Biochemist: The target is Mediator of RNA polymerase II transcription subunit 20, from jawed vertebrates: MLTRKLELLGAEKQGTFCVDCETYHTAASTMSNQGQTGKLMYVMHNSEYPLSCFALFENGPCLIADTYFDTLMVKLKGFFQNAKANKIESRGTRYQYCDFLVKVGTVTMGPSARGISVEVRNPL

The starting design is a 94-residue minibinder: SKLVDAFADFSDGGFTLNPLYIDGVASVRQTSFRLPSEQSLRRLRRILELIVEFLEKRYNVKVDLTIDVKVEKDGVEPDIEFEFSPGDGDDDNN

Computed backbone of the complex, before any changes:
Amino acid sequence: MLTRKLELLGAEKQGTFCVDCETYHTAASTMSNQGQTGKLMYVMHNSEYPLSCFALFENGPCLIADTYFDTLMVKLKGFFQNAKANKIESRGTRYQYCDFLVKVGTVTMGPSARGISVEVRNPL
Amino acid sequence: SKLVDAFADFSDGGFTLNPLYIDGVASVRQTSFRLPSEQSLRRLRRILELIVEFLEKRYNVKVDLTIDVKVEKDGVEPDIEFEFSPGDGDDDNN
């Protein structure tokens, strides 16, 4: 188990985390006749920031909103349509190892565990 | 591939390495910048070697980890590469 190996190395458990992501088509560009094919938008929630919602557009900008964004997405479903892709979730444990934050998660797609995620960060 | 790409970390600043391994497909995302010291680099290497060992045993793959270091005036800048290939069929218990 990777978590046990980190603990044997000397990493200290700091808590848990869960990050999830859903994918939307931006039907608004098609409905507005702007000439762009639908672009993807990713709506993410992070348990470490429970009052925030993150929207990442395929071409770059990242927006940070409060939790009302989820309600707005429902009200605007004529313009932003769920891509019907399985929800991706990474859920696991946070560690501190010296000057690094290490997050180890199990990645699920819908009901199925499909892999792992590892994040190693040095917050300077 | 698109689903893997959607699982991005929005963190700015510092050094972030985000390896993902899903269904035999590996993806590594790195926001490269400087680590403050050689000691930080040695600690990073220990973590990455541990991850490589786990991946090789858990998924029966061969992982070649290469860390090239560029020394800058205010730290070290690692360039990290993972090379994945099928395992030899050796048992993880060897």

How does it sit?

Structural biologist: Binder strand 1 pairs, backbone to backbone, with the target strand running from R114 to N122. Binder helix 2 lays L44, I47, L50, I51 and F54 across a largely hydrophobic surface, with polar contacts to target D99 at one end and target K5 at the other. Helix 1 adds nonpolar contacts through L3, F7 and F10. However plausible, these structures and binding effects are computed, not measured.

Biochemist: What does D23->Q + F54->Y do to the binder?

Structural biologist: It is expected to reduce affinity. Loop residue D23 has a salt bridge and a backbone hydrogen bond to target R114, and glutamine loses both. Y54 keeps the phenylalanine's contacts with target M1, L2 and I116 and adds K5, so the loop substitution seems the likelier cause.

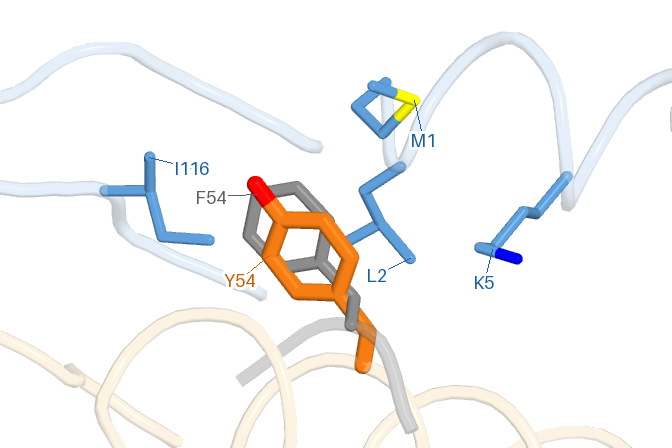
F54->Y, with the old side chain gray, the new one orange, and target M1, L2, K5 and I116 blue. Throughout, dashed lines are the polar contacts of just the one model drawn; only those that persist from model to model count as bonds in the text.

Biochemist: And T16->L + S40->R?

Structural biologist: Expected affinity falls sharply. T16, in strand 1, only grazes the target, while S40, in helix 2, hydrogen-bonds to target D99. The mutant cannot be placed reliably, so its contacts are unknown. Arginine complements aspartate in charge but may be too large here.

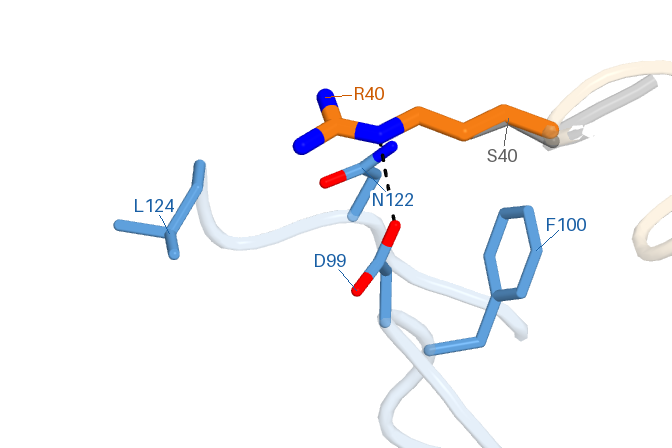
S40->R beside target D99, F100, N122 and L124.

Biochemist: What about P19->Q + F54->W?

Structural biologist: This pair is expected to reduce affinity. P19, in strand 1, originally rests against target V118, and F54 against target M1, L2 and I116. No dependable binding arrangement emerges, so I cannot separate glutamine's polarity from tryptophan's bulk.

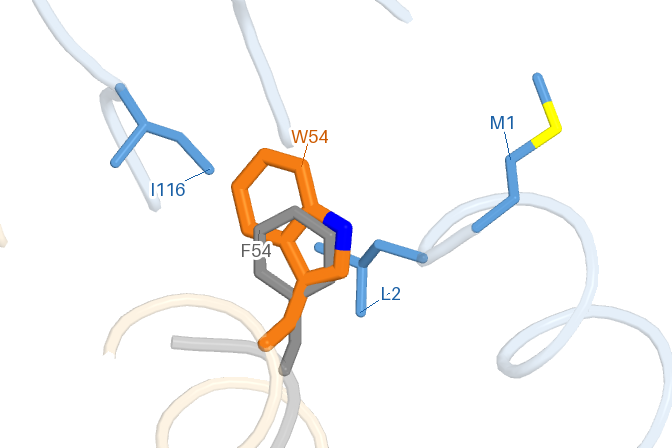
F54->W with target M1, L2 and I116.

Biochemist: How does S40->V + R43->I fare?

Structural biologist: A large reduction in affinity is expected. In helix 2, S40 hydrogen-bonds to target D99, and R43 forms a salt bridge with it while lying against target Y97, C98 and F100. The mutant's placement is uncertain, but neither hydrocarbon side chain could supply those polar bonds.

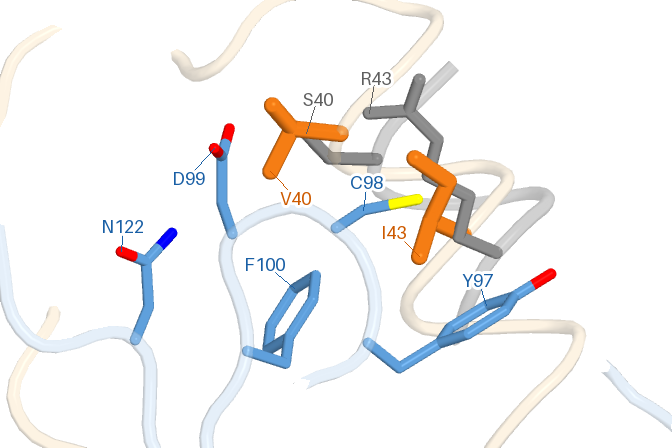
S40->V + R43->I near target Y97, C98, D99, F100 and N122.

Biochemist: And T16->I + S40->L?

Structural biologist: That is expected to reduce affinity greatly, and no trustworthy pose results. Leucine lacks the hydroxyl that S40 offers target D99, although altering T16's light contact with target E119, V120 and R121 could also matter.

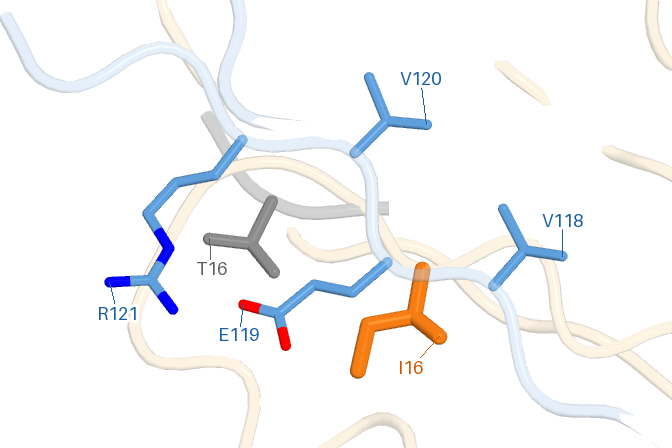
T16->I, laid onto the earlier design's pose, with target V118, E119, V120 and R121.

Biochemist: What happens with D12->P + K57->E?

Structural biologist: It is expected to enhance affinity, and replaces the starting design as the incumbent. K57, in helix 2, puts a positive charge near target K5, and glutamate turns that repulsion into a salt bridge. In the loop, D12 has no lasting contact, whereas proline brushes target Y49 and R121. Binder I51 also gains target L2. The charge reversal is an appealing explanation, but it is not tested alone.

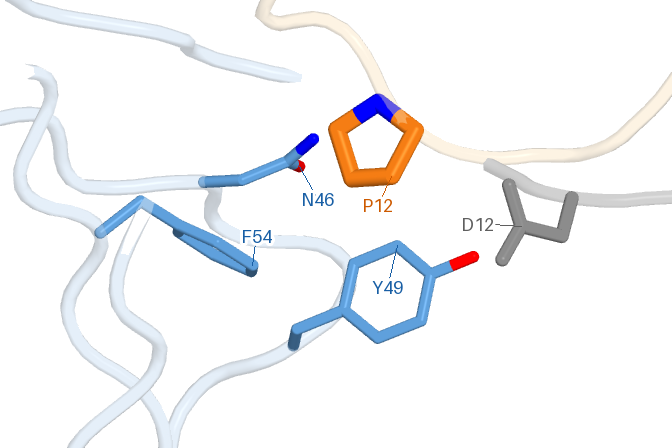
D12->P, with the old binder laid onto the new pose, near target N46, Y49 and F54.

Biochemist: On that background, what does F10->G + R46->K do?

Structural biologist: Expected affinity hardly moves. Glycine gives up F10's contacts with target M44, F54 and C62, while position 46, in helix 2, trades a glancing contact with target L9 for one with Y97. The contacts do not explain why losing the ring is tolerated. Neither substitution is kept.

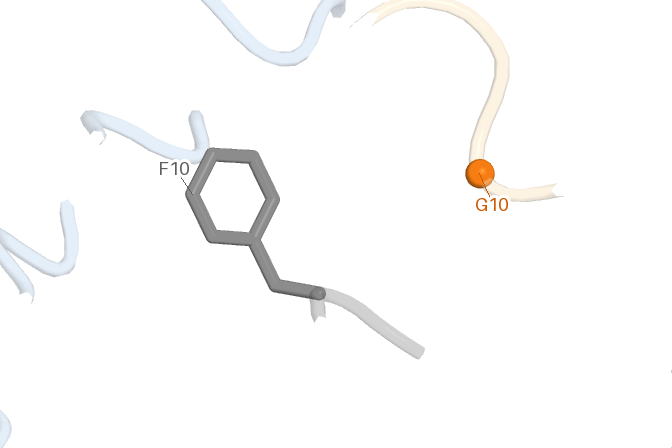
F10->G, with the old binder laid onto the new pose and no target residue close enough to draw.

Biochemist: And Y21->L + S40->R?

Structural biologist: Affinity is expected to drop steeply. In the incumbent, Y21 of strand 1 skims target R114, G115 and I116, and S40 bonds to target D99. The mutant has no reliable pose, but replacing S40 is a recurring suspect.

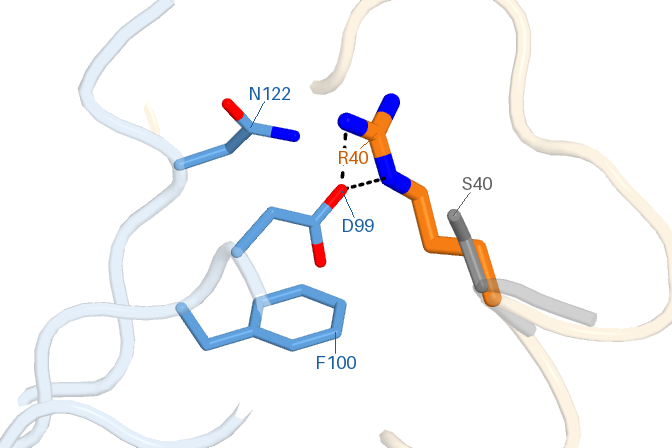
S40->R with target D99, F100 and N122.

Biochemist: How about E53->N + F54->V?

Structural biologist: These are expected to reduce affinity substantially. In helix 2, asparagine loses E53's salt bridge to target K5, and valine retains target L2 and K5 but loses M1 and I116. Farther away, binder D23 loses its salt bridge and strand 1 some packing, which new contacts from binder S11 and Y59 apparently cannot offset.

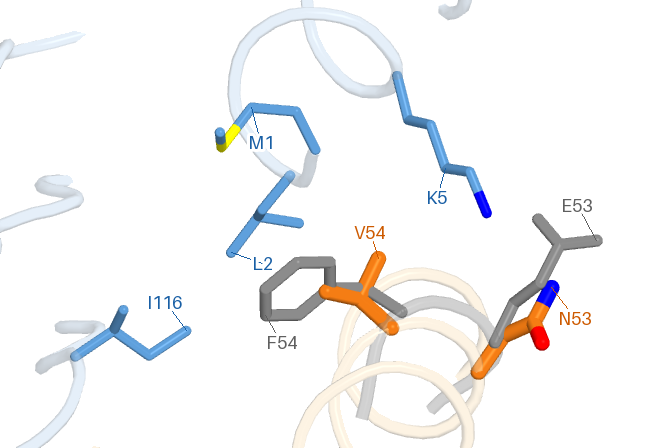
E53->N + F54->V beside target M1, L2, K5 and I116.

Biochemist: What of A6->I + E53->D?

Structural biologist: Affinity is expected to stay about level, so the incumbent stands. Position 6, in helix 1, loses contact with target Y42, and the shorter aspartate no longer holds target K5. Binder D23's salt bridge to target R114 also disappears, suggesting that neither bridge is indispensable.

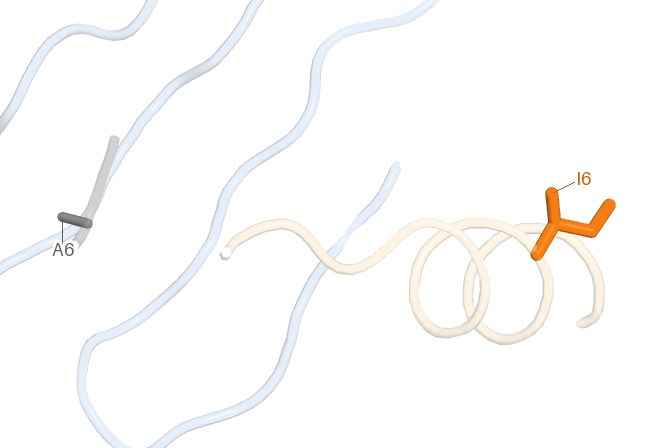
A6->I, with the old binder laid onto the new pose and no target residue near enough to show.

Biochemist: And G13->Y + S40->H?

Structural biologist: A severe loss of affinity is expected. Loop residue G13 lightly touches target R121 beforehand, and the mutant's contacts cannot be assigned. Histidine may fit poorly where serine meets target D99, though losing glycine's flexibility could contribute.

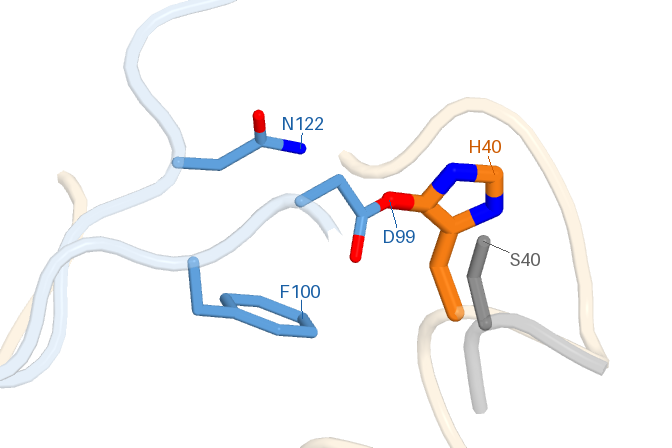
S40->H near target D99, F100 and N122.

Biochemist: What does P19->L + F33->D give?

Structural biologist: It is expected to enhance affinity greatly, and becomes the incumbent. In the previous one, P19 only leans on target V118, whereas L19 makes a backbone hydrogen bond to it. Leucine has the amide hydrogen that proline lacks, which plausibly improves strand pairing. Binder F15 also regains its backbone bond to target N122, and binder I22 reaches target M109. Loop position 33 has no persistent contact either way, but an indirect contribution remains possible.

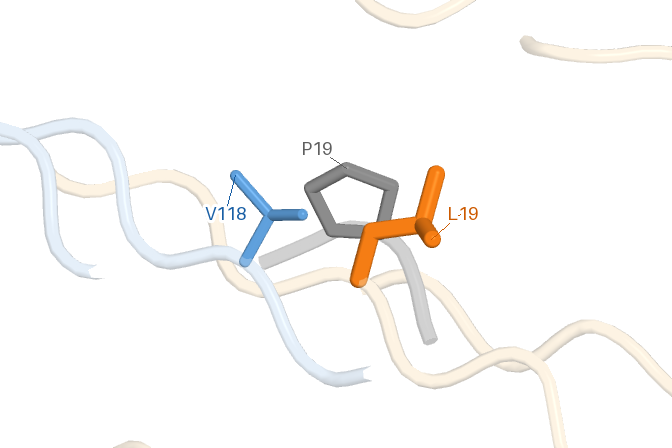
P19->L beside target V118.

Biochemist: From there, what about L17->F + R43->K?

Structural biologist: Little change in affinity is expected, and neither is carried forward. F17 preserves the strand's backbone bond to target V120. Lysine still lies against target Y97, C98 and F100 but loses the salt bridge to D99. A new hydrogen bond from binder N18 to target E119 may compensate.

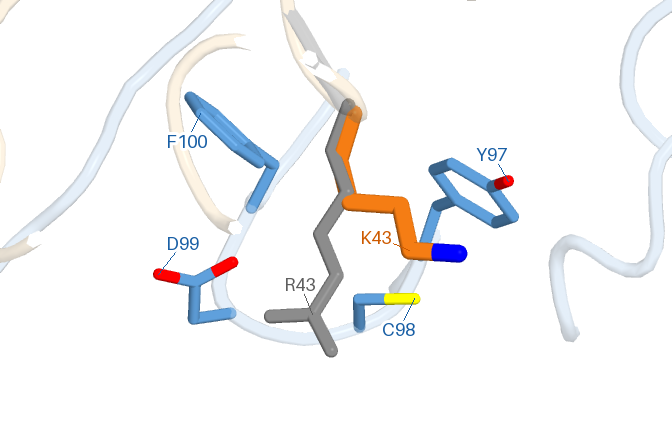
R43->K with target Y97, C98, D99 and F100.

Biochemist: And T16->V + L19->N?

Structural biologist: This mutant is expected to reduce affinity markedly. Valine keeps contact with target E119 and adds R121, and asparagine keeps the backbone bond to target V118 and adds another hydrogen bond there. However, binder L35 loses target F100 and N122, and binder A6 loses target M44. The local contacts do not explain the drop, though a polar side chain may be costly in this nonpolar neighbourhood.

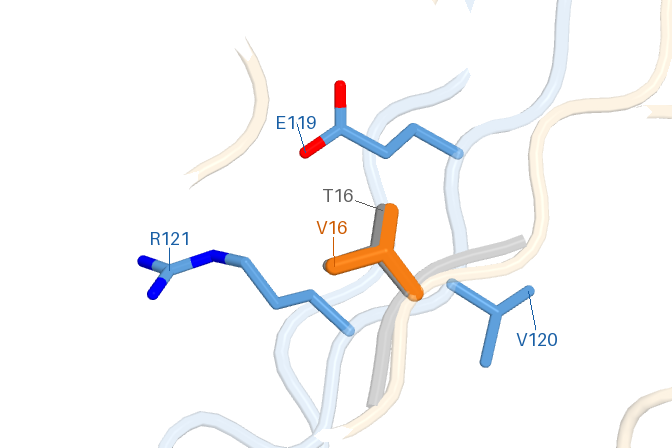
T16->V beside target E119, V120 and R121.

Biochemist: How does D23->E + F54->Y compare?

Structural biologist: It leaves expected affinity essentially unchanged, and the incumbent stays. Glutamate preserves the salt bridge and backbone bond to target R114, and tyrosine preserves the contacts with target M1, L2, K5 and I116. That points to glutamine as the liability in D23->Q + F54->Y, although the backgrounds differ.

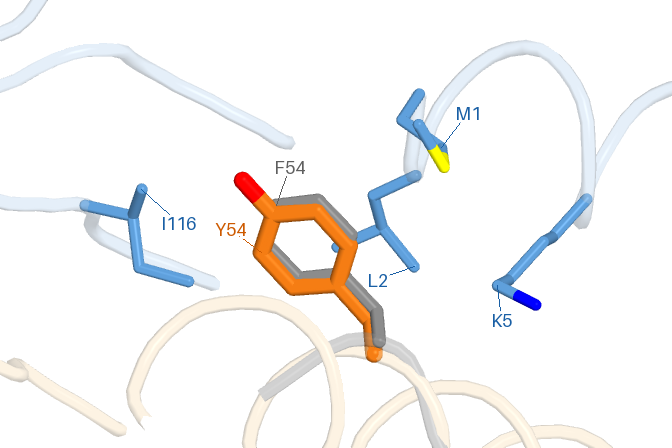
F54->Y among target M1, L2, K5 and I116.

Biochemist: And L20->M + F54->G?

Structural biologist: No appreciable shift in affinity is expected, so neither is adopted. In strand 1, methionine keeps L20's contact with target S117 and adds V107. Glycine abandons the ring's packing and merely grazes target K5, while binder Y59 replaces L55 against target I116. These gains may mask a cost of removing the ring.

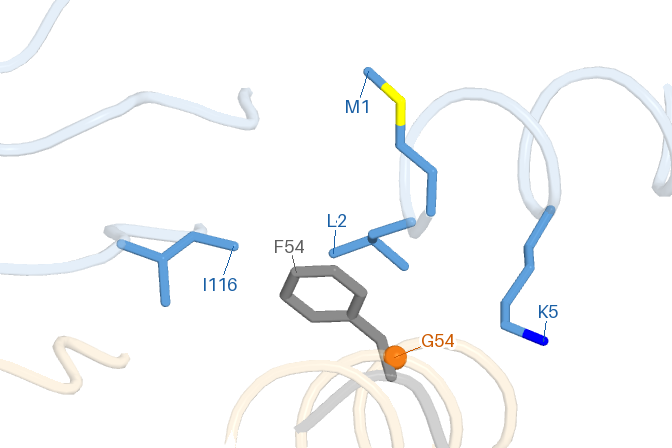
F54->G with target M1, L2, K5 and I116.

Biochemist: Which design comes out best overall?

Structural biologist: The one carrying D12->P + P19->L + F33->D + K57->E, which together are expected to enhance affinity greatly over the start, with a confidently predicted interface. Its sequence is: SKLVDAFADFSPGGFTLNLLYIDGVASVRQTSDRLPSEQSLRRLRRILELIVEFLEERYNVKVDLTIDVKVEKDGVEPDIEFEFSPGDGDDDNN

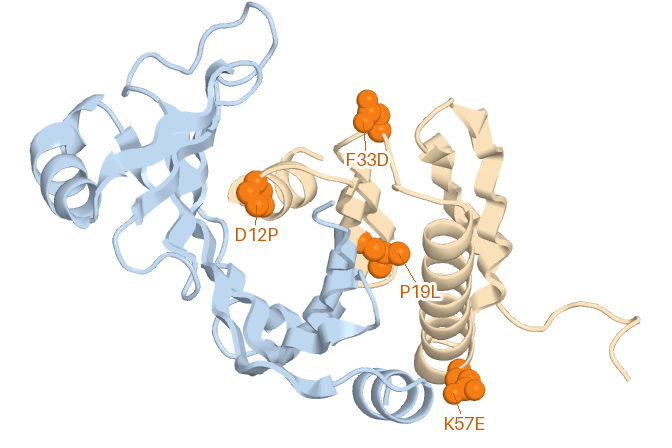
The whole final complex, with the target pale blue, the binder pale orange, and side chains that differ from the start as orange spheres.

Biochemist: So what does this target want from a binder?

Structural biologist: The predictions favor a strand whose positions 15, 17, 19 and 21 make backbone bonds to target N122, V120, V118 and I116, followed by an acidic residue at 23 facing target R114. At binder position 19, they favor leucine over proline or a polar amide.

On helix 2, the favored design places hydrophobic residues at 44, 47, 50 and 51 against target F100, V120, L6 and V118. It has serine at 40 and a long positive side chain at 43 near target D99, and glutamate at 57 to meet target K5. Binder F10 and F54 add packing, yet each can be lost in at least one pairing.

The predictions argue against lysine at binder position 57, against changing E53 to asparagine together with F54 to valine, and above all against enlarging S40. Hydrophobic replacements for T16 also consistently accompany large predicted losses. Because every mutant carries two substitutions, these preferences for single positions remain inferences.